The site on this Flavobacteriaceae methyltransferase FkbM domain-containing protein posed a problem of mixed chemistry. Acidic side chains lay among aromatic and aliphatic ones, so a nanobody had to cover greasy surface without stranding nearby charges away from water.

Target sequence: MRGVIKFLPKFMTERIKVFYYNSKQPGYKFSLKNNSYKTETASWSIFSSTPLYFITKEIERYEQYYKIGRDDTVIDAGAFNGILSLVYAEKAKSGKVFSFEPDRKNLQGLDENLNLNGNPKNIQLIKEGLWSYRGEIKFYEAGSVASSSFYKAEDSQENIISVTSLDNFVEENNIKKIDFIKMDVEGAELNILKGARKMLSNFKPNLSIATYHLVEGELTYKSVEEFFKEMNYPCETVFFNDGEIITYAGPQIEN

Starting nanobody: QVQLVESGGGLVQAGGTLKLSCAASGSDLPYYEVAWYRQAPGKQRELVASIRARRRINYADSVKGRFTISKDNAENTLYLRMNSLKPEDTAVYYCKAEVIENRDVVPYWGQGTQVTVSS

Computed backbone of the complex, before any changes:
């Protein structure tokens, strides 16, 4: 009988998975819709090209200390496939989500997920990386000097991406406020923060930053905590039991 | 103290399959990274496969498509399923776990399990 599952149609094996994960994750409802997946909670519902069974904790953890409000302006730094941007847009219905993702392979999946949700008008995609300045940065196969964008190890080619800073972005687009920043940027955390000093001082957003990345042999939470201490900006790092590390910062963090 | 115990090694013919297990015990701390390494006679220890933090999986080029790393969080056990084995895969296979202790990454190693692939 070990070979019987190999002969089941894909729609049958997917239905078995949906039933299993619905039983394991209360508060979430997963379902199949044509050639896509639907994920529902009490407060939001989105469609995706791949199932979301394994990212529900990630969704919850980014909002551990700050709940996105209906009128919020949100930055999704390192948007990847756009799932968190879609969740945030469902919450900030009268607000705006600015999603930064420079990686062409990720942008393909991101565009697909946006299309599945009717291309929400409150999401603006920025196909640039975030950094400390406006320009271009290179990635070298040996001894990469920047880790601001997601890329695969088997891509041995030298890659050039366009970057901007949050301070430049805010000024150039006449942004009036930013309430929340999610950041998962593969080690570029400190460089991005260095390019955001002005908007951090002016807007005082709450931030949730994935800081489990290694840069020069150290976890990035260390340099990120030092940055916020220098700015007298409240922060707290949480070490989760599955290896996730998130540094939270902003007015909702009491020191 | 983290303790890692590998099992599932042995002798297998080329083209065969083995599944290695690594049982972890003794830690209440988050695992930052779990990995399989191997060391053939006369060679340096090399990374075979790893799972970092949540879902970032990396494979050595020599094993991509043939080996699969997985983790069972409920059993606190790391696996390496090795398909289409070649004589070149003959090595001692080591389990490595990196844990967060005192806000730093600390590595722990198993004793290793021998895999021998005959032609």

All structures and binding outcomes here were computational estimates, and none was measured. Residues were numbered sequentially along each chain, without an antibody numbering scheme.

In the starting model, the binder's CDR1 rested Y32 against target Y212, L214 and L219. CDR2 presented R54, R55 and R56 to the acidic residues, while CDR3 reached target L219, Y221, K222, E225 and F239. Each mutant was built from the current lead, initially this design, and compared with it.

## Mutant 1: P30→D/Y31→W

This CDR1 pair scored about level with the current lead. Binder D30 lay against target N241, as the proline had. Y31 had only grazed target N241, D242 and G243, and the larger tryptophan grazed just the last two. The pose shifted, and binder A53 lost contact with target Y212. The added charge and ring area apparently found nothing useful, and neither mutation was kept.

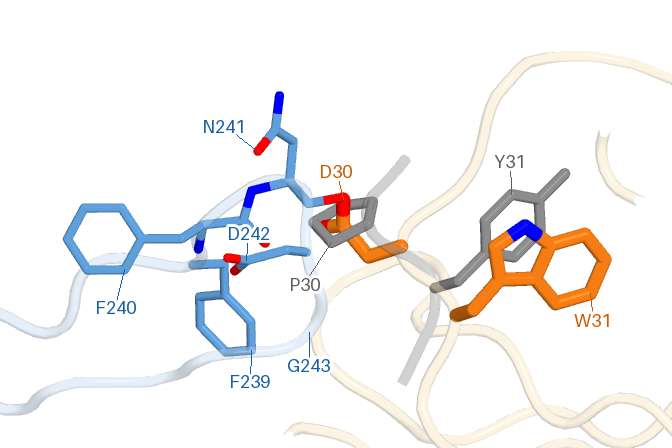
P30→D/Y31→W near target N241, D242 and G243, with old side chains in gray, new ones in orange and target residues in blue. These views use one predicted model apiece and draw its polar contacts as dashes; the discussion ignores those that don't recur across predictions.

## Mutant 2: D104→E/V105→F

The predicted effect of these CDR3 mutations was negative. Binder D104 had formed a salt bridge with target K222, and V105 had touched target L219. The mutant could not be placed reliably, leaving no new contacts to inspect. A longer acid might have misaligned the bridge, or the phenyl ring might have crowded the leucine. Both were dropped.

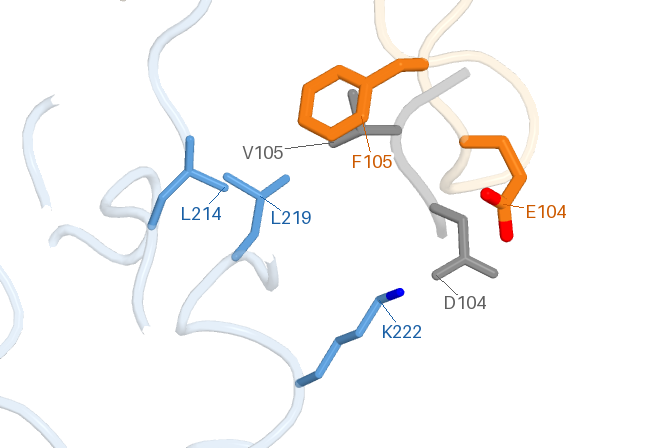
D104→E/V105→F beside target L214, L219 and K222.

## Mutant 3: V105→W

Tryptophan alone made a poorer predicted binder, again without a dependable pose. It replaced the compact valine against target L219 with a broad, rigid ring system. Since both side chains are hydrophobic, size or shape was the likelier problem. Valine stayed.

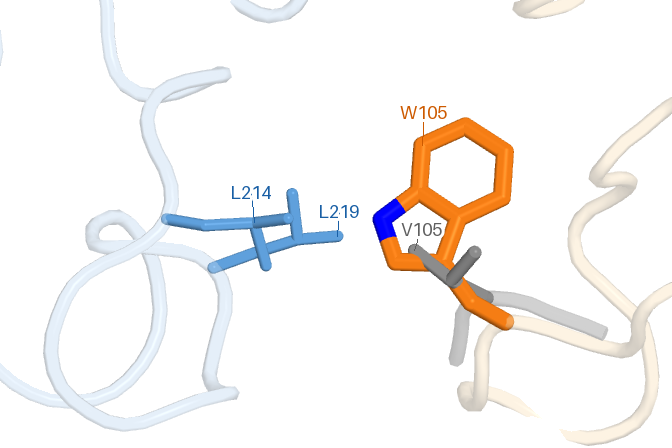
V105→W near target L214 and L219, with the mutant laid onto the earlier design's pose.

## Mutant 4: A53→P

This CDR2 mutation came out ahead in the prediction. Alanine had touched target Y212, and proline kept that contact while adding G243. Next door, binder R54 gained packing against target E58, a hydrogen bond to Y62 and a salt bridge with D184. Proline restricts the backbone, so it may have held the loop in a shape that seated the arginine among the acids. The mutant became the current lead.

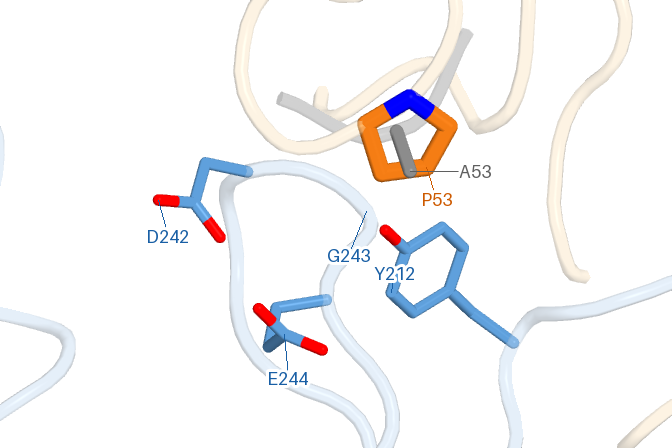
A53→P beside target Y212, D242, G243 and E244.

## Mutant 5: Y32→L/R54→L/I100→M

With one mutation in each CDR, this mutant scored far below the current lead and had no trustworthy pose. Binder Y32 had hydrogen-bonded to the backbone of target Y212, R54 had bridged target E58, D184 and E244, and I100 had fitted against target F239 and I245. Leucine could supply neither the hydroxyl nor the charge, and methionine is more flexible than isoleucine. An uncompensated acid cluster was a plausible cause, though not an isolated one. None was retained.

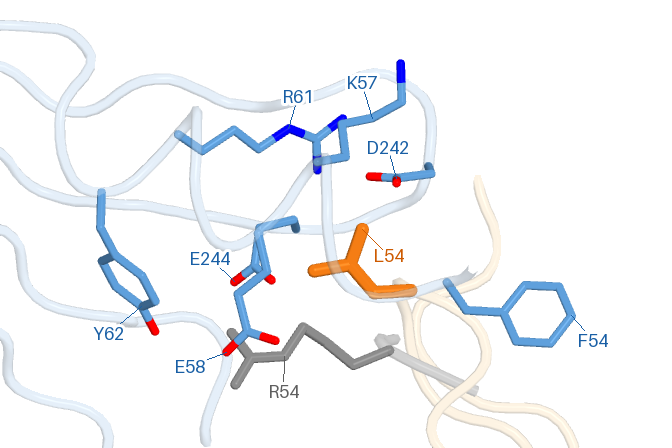
R54→L near target E58, R61, Y62, D242 and E244.

## Mutant 6: Y32→E/R54→H/R56→D

These mutations were predicted to destabilize the complex severely, and no convincing pose emerged. Glutamate replaced the binder's ring against target Y212, L214 and L219. Histidine, short and mostly neutral, replaced the arginine in the acid cluster. Binder R56 had paired with target E186 and hydrogen-bonded to Y212, whereas aspartate would be expected to repel E186. Together they probably made the binder too negative for this surface, and they were discarded.

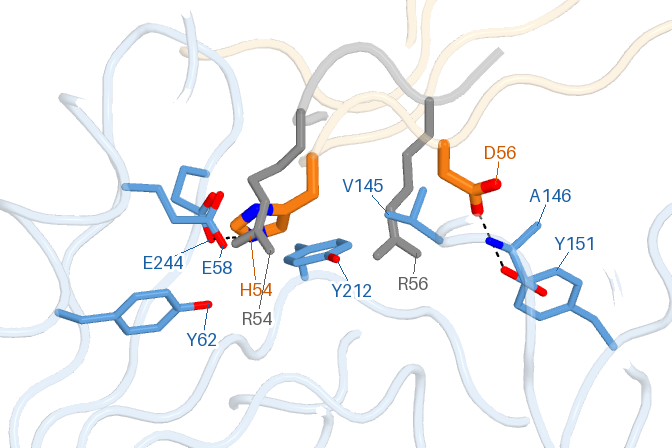
R54→H/R56→D near target E58, Y62, Y151, Y212 and E244.

## Mutant 7: Y32→F/P53→G

The mutant fell far behind in the prediction, with its placement uncertain. Phenylalanine kept the ring of binder Y32 but lacked the hydroxyl available to bond with the target Y212 backbone. Glycine removed the proline that had met target Y212 and G243, and presumably loosened CDR2. Either loss could have mattered, so the current lead kept both residues.

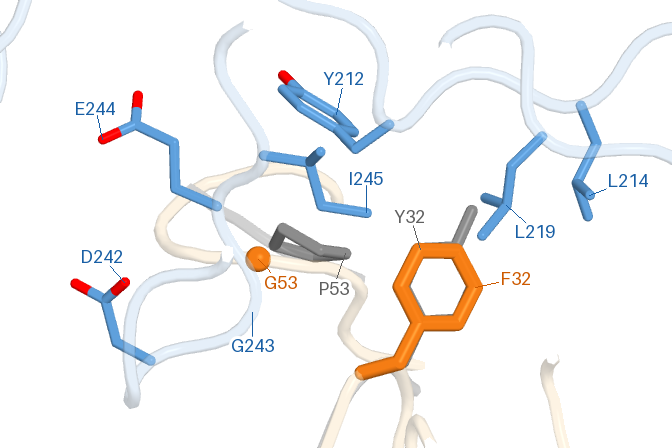
Y32→F/P53→G beside target Y212, L214, L219 and G243.

## Mutant 8: I100→W/R103→S

This CDR3 pair gave a much poorer predicted binder that lacked a reliable pose. Binder I100 had occupied the surface of target F239 and I245, where tryptophan may have been too large. R103 had lain along target Y221 and F239, hydrogen-bonded to Y221 through its backbone and formed a salt bridge with E225. Serine could in principle keep the backbone bond, but offered neither reach nor charge. Neither mutation was carried forward.

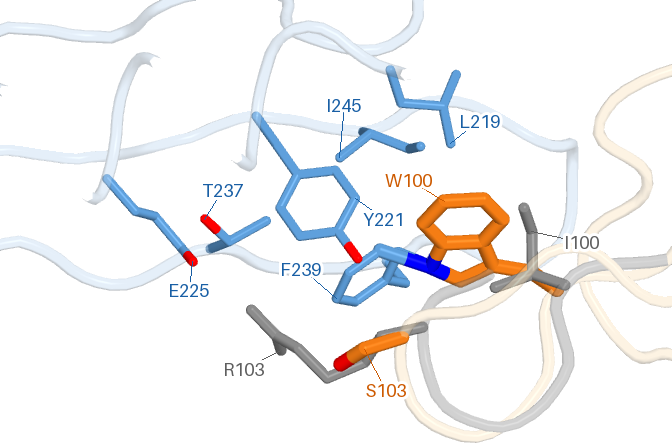
I100→W/R103→S near target Y221, E225, F239 and I245.

## Mutant 9: R54→S/D104→E

The predicted effect was strongly negative, and the binding geometry was unresolved. Serine at binder position 54 could not reproduce the salt bridges to target E58, D184 and E244. Glutamate at 104 preserved the charge that had paired with target K222 but extended it by one carbon. The pair was set aside.

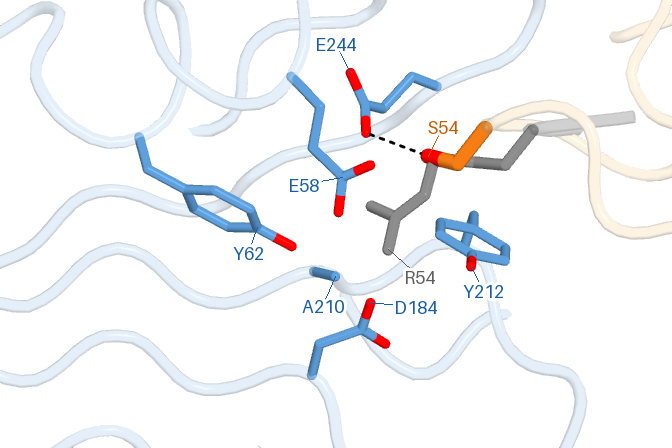
R54→S among target E58, Y62, D184, Y212 and E244.

## Mutant 10: R54→S

On its own, the serine scored below the current lead and gave no credible pose. This isolated the value of the binder's arginine, presumably a cation long enough to reach the three target acids and Y62. The drop was smaller than in mutant 9, hinting that D104→E had carried its own cost. Arginine remained.

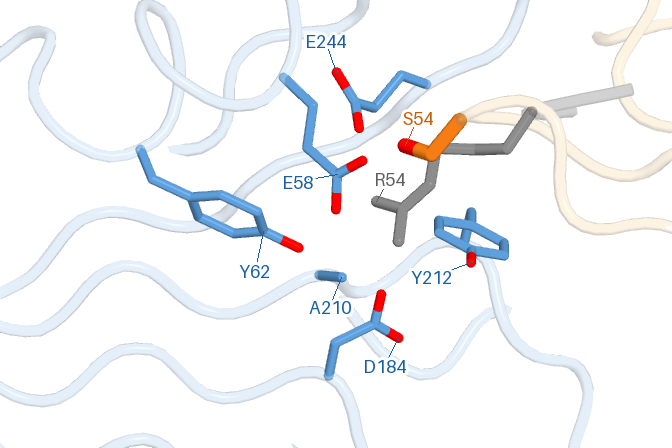
R54→S alone, with target E58, Y62, D184, Y212 and E244.

## Mutant 11: P30→I/R54→K

This combination came out behind in the prediction. Binder K54 retained salt bridges to target E58 and D184 and contact with Y212, but lost E244 and Y62. I30 touched target D242, where proline had touched N241. The pose shifted: binder Y31 gained contacts with target Y212 and D242, including a backbone-to-backbone hydrogen bond to D242, while binder Y32 lost its bond to Y212 and its packing with Y212 and L214. That rearrangement may have cost more than either side chain itself. The current lead stood.

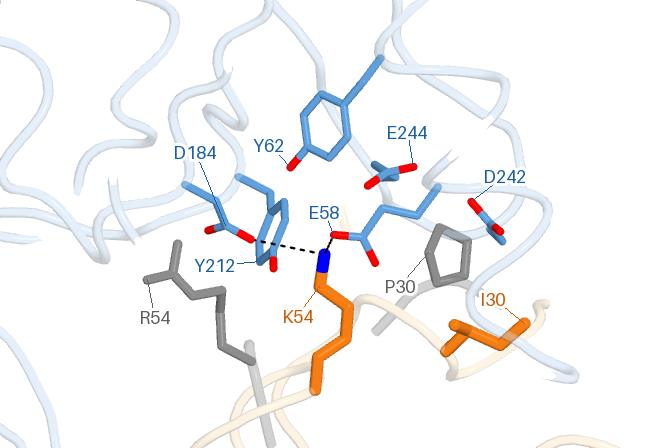
P30→I/R54→K near target E58, Y62, D184, Y212, D242 and E244, with the old binder laid onto the new pose.

## Mutant 12: E33→I/E98→L

Replacing these two glutamates was predicted to stabilize the complex. Neither had held a steady target contact, whereas binder I33 in CDR1 and L98 in CDR3 both settled against target F150. Aliphatic side chains suit a phenyl ring, and shedding two negative charges may also have helped near an acidic site. The gain, which belonged to the pair, came despite binder R56 losing its hydrogen bond to target Y212. Both entered the current lead.

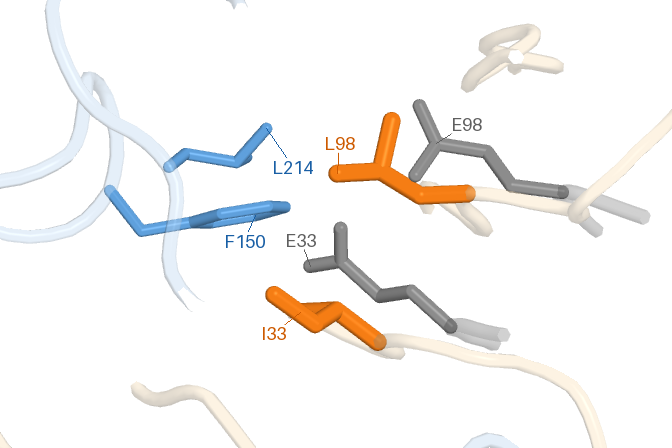
E33→I/E98→L beside target F150 and L214.

## Mutant 13: R52→A/R54→K/V105→L

The triple mutant scored above the current lead. Alanine at binder position 52 gave up the arginine's packing and hydrogen bond with target Y151 and its salt bridge with E186. Unlike in mutant 11, binder K54 kept all three salt bridges and the hydrogen bond to target Y62, suggesting that lysine's fit depended on its surroundings. Binder L105 met target L219 as valine had, and binder P30 gained contact with target F240. These contacts did not clearly explain the improvement. All three mutations were carried forward.

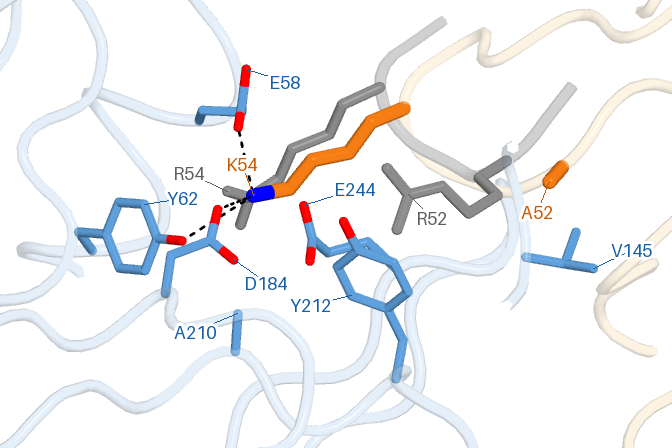
R52→A/R54→K near target E58, Y62, D184, Y212 and E244.

## Mutant 14: D28→G/P30→I

This CDR1 pair yielded a better predicted binder and became the current lead. Binder position 28 had no steady target contact before or after. P30 had touched target F240 and N241, while I30 touched F239 and N241. Isoleucine had accompanied a decline in mutant 11, where it faced D242 instead. Here glycine may have let the loop bring it to an aromatic partner, although the two contributions were not separated.

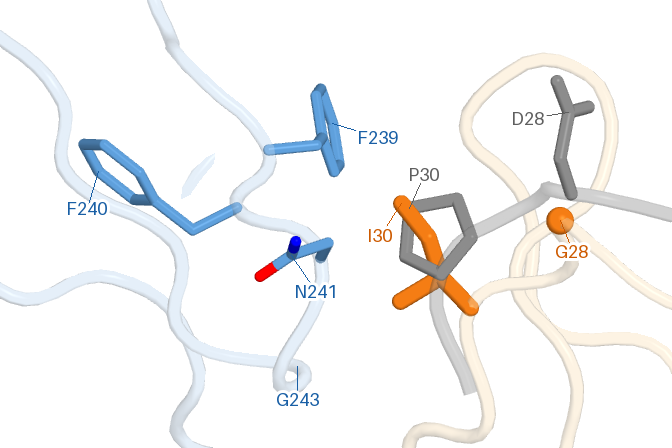
D28→G/P30→I beside target F239, F240, N241 and G243.

## The resulting design

Mutant 14 was the best overall, carrying D28→G/P30→I/E33→I/R52→A/A53→P/R54→K/E98→L/V105→L. It scored far above the start, with moderate confidence in its modelled interface.

Final nanobody: QVQLVESGGGLVQAGGTLKLSCAASGSGLIYYIVAWYRQAPGKQRELVASIAPKRRINYADSVKGRFTISKDNAENTLYLRMNSLKPEDTAVYYCKALVIENRDLVPYWGQGTQVTVSS

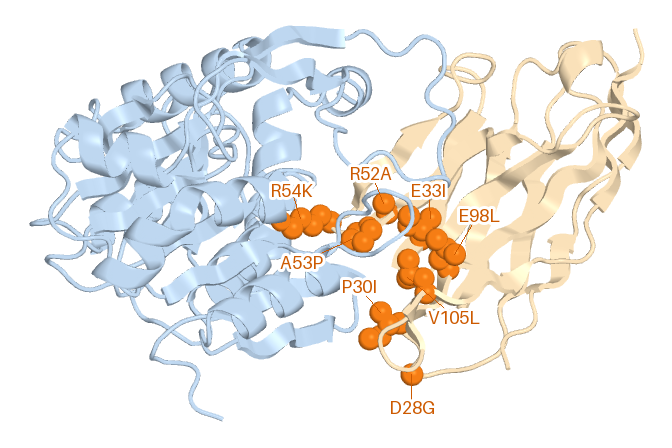
The whole final complex, with the target pale blue, the binder pale orange and side chains that differ from the start as orange spheres.

## What the predictions favored

The predictions favored a long cation at binder position 54, arginine or a well-seated lysine, among target E58, D184 and E244, with proline beside it at 53. They also favored aliphatic binder residues on the target's hydrophobic patches: I33 and L98 on F150, I30 on F239, I100 on F239 and I245, and valine or leucine at 105 on L219.

Every lead kept binder Y32 against target Y212, along with three binder charges: R56 for target E186, R103 for E225 and D104 for K222. These four were only mutated in combinations, so their individual importance was less certain.

The predictions argued against short or neutral residues at binder position 54, aromatic bulk at 105 and possibly 100, extra acids facing the site, and pose shifts that pulled binder Y32 off target Y212.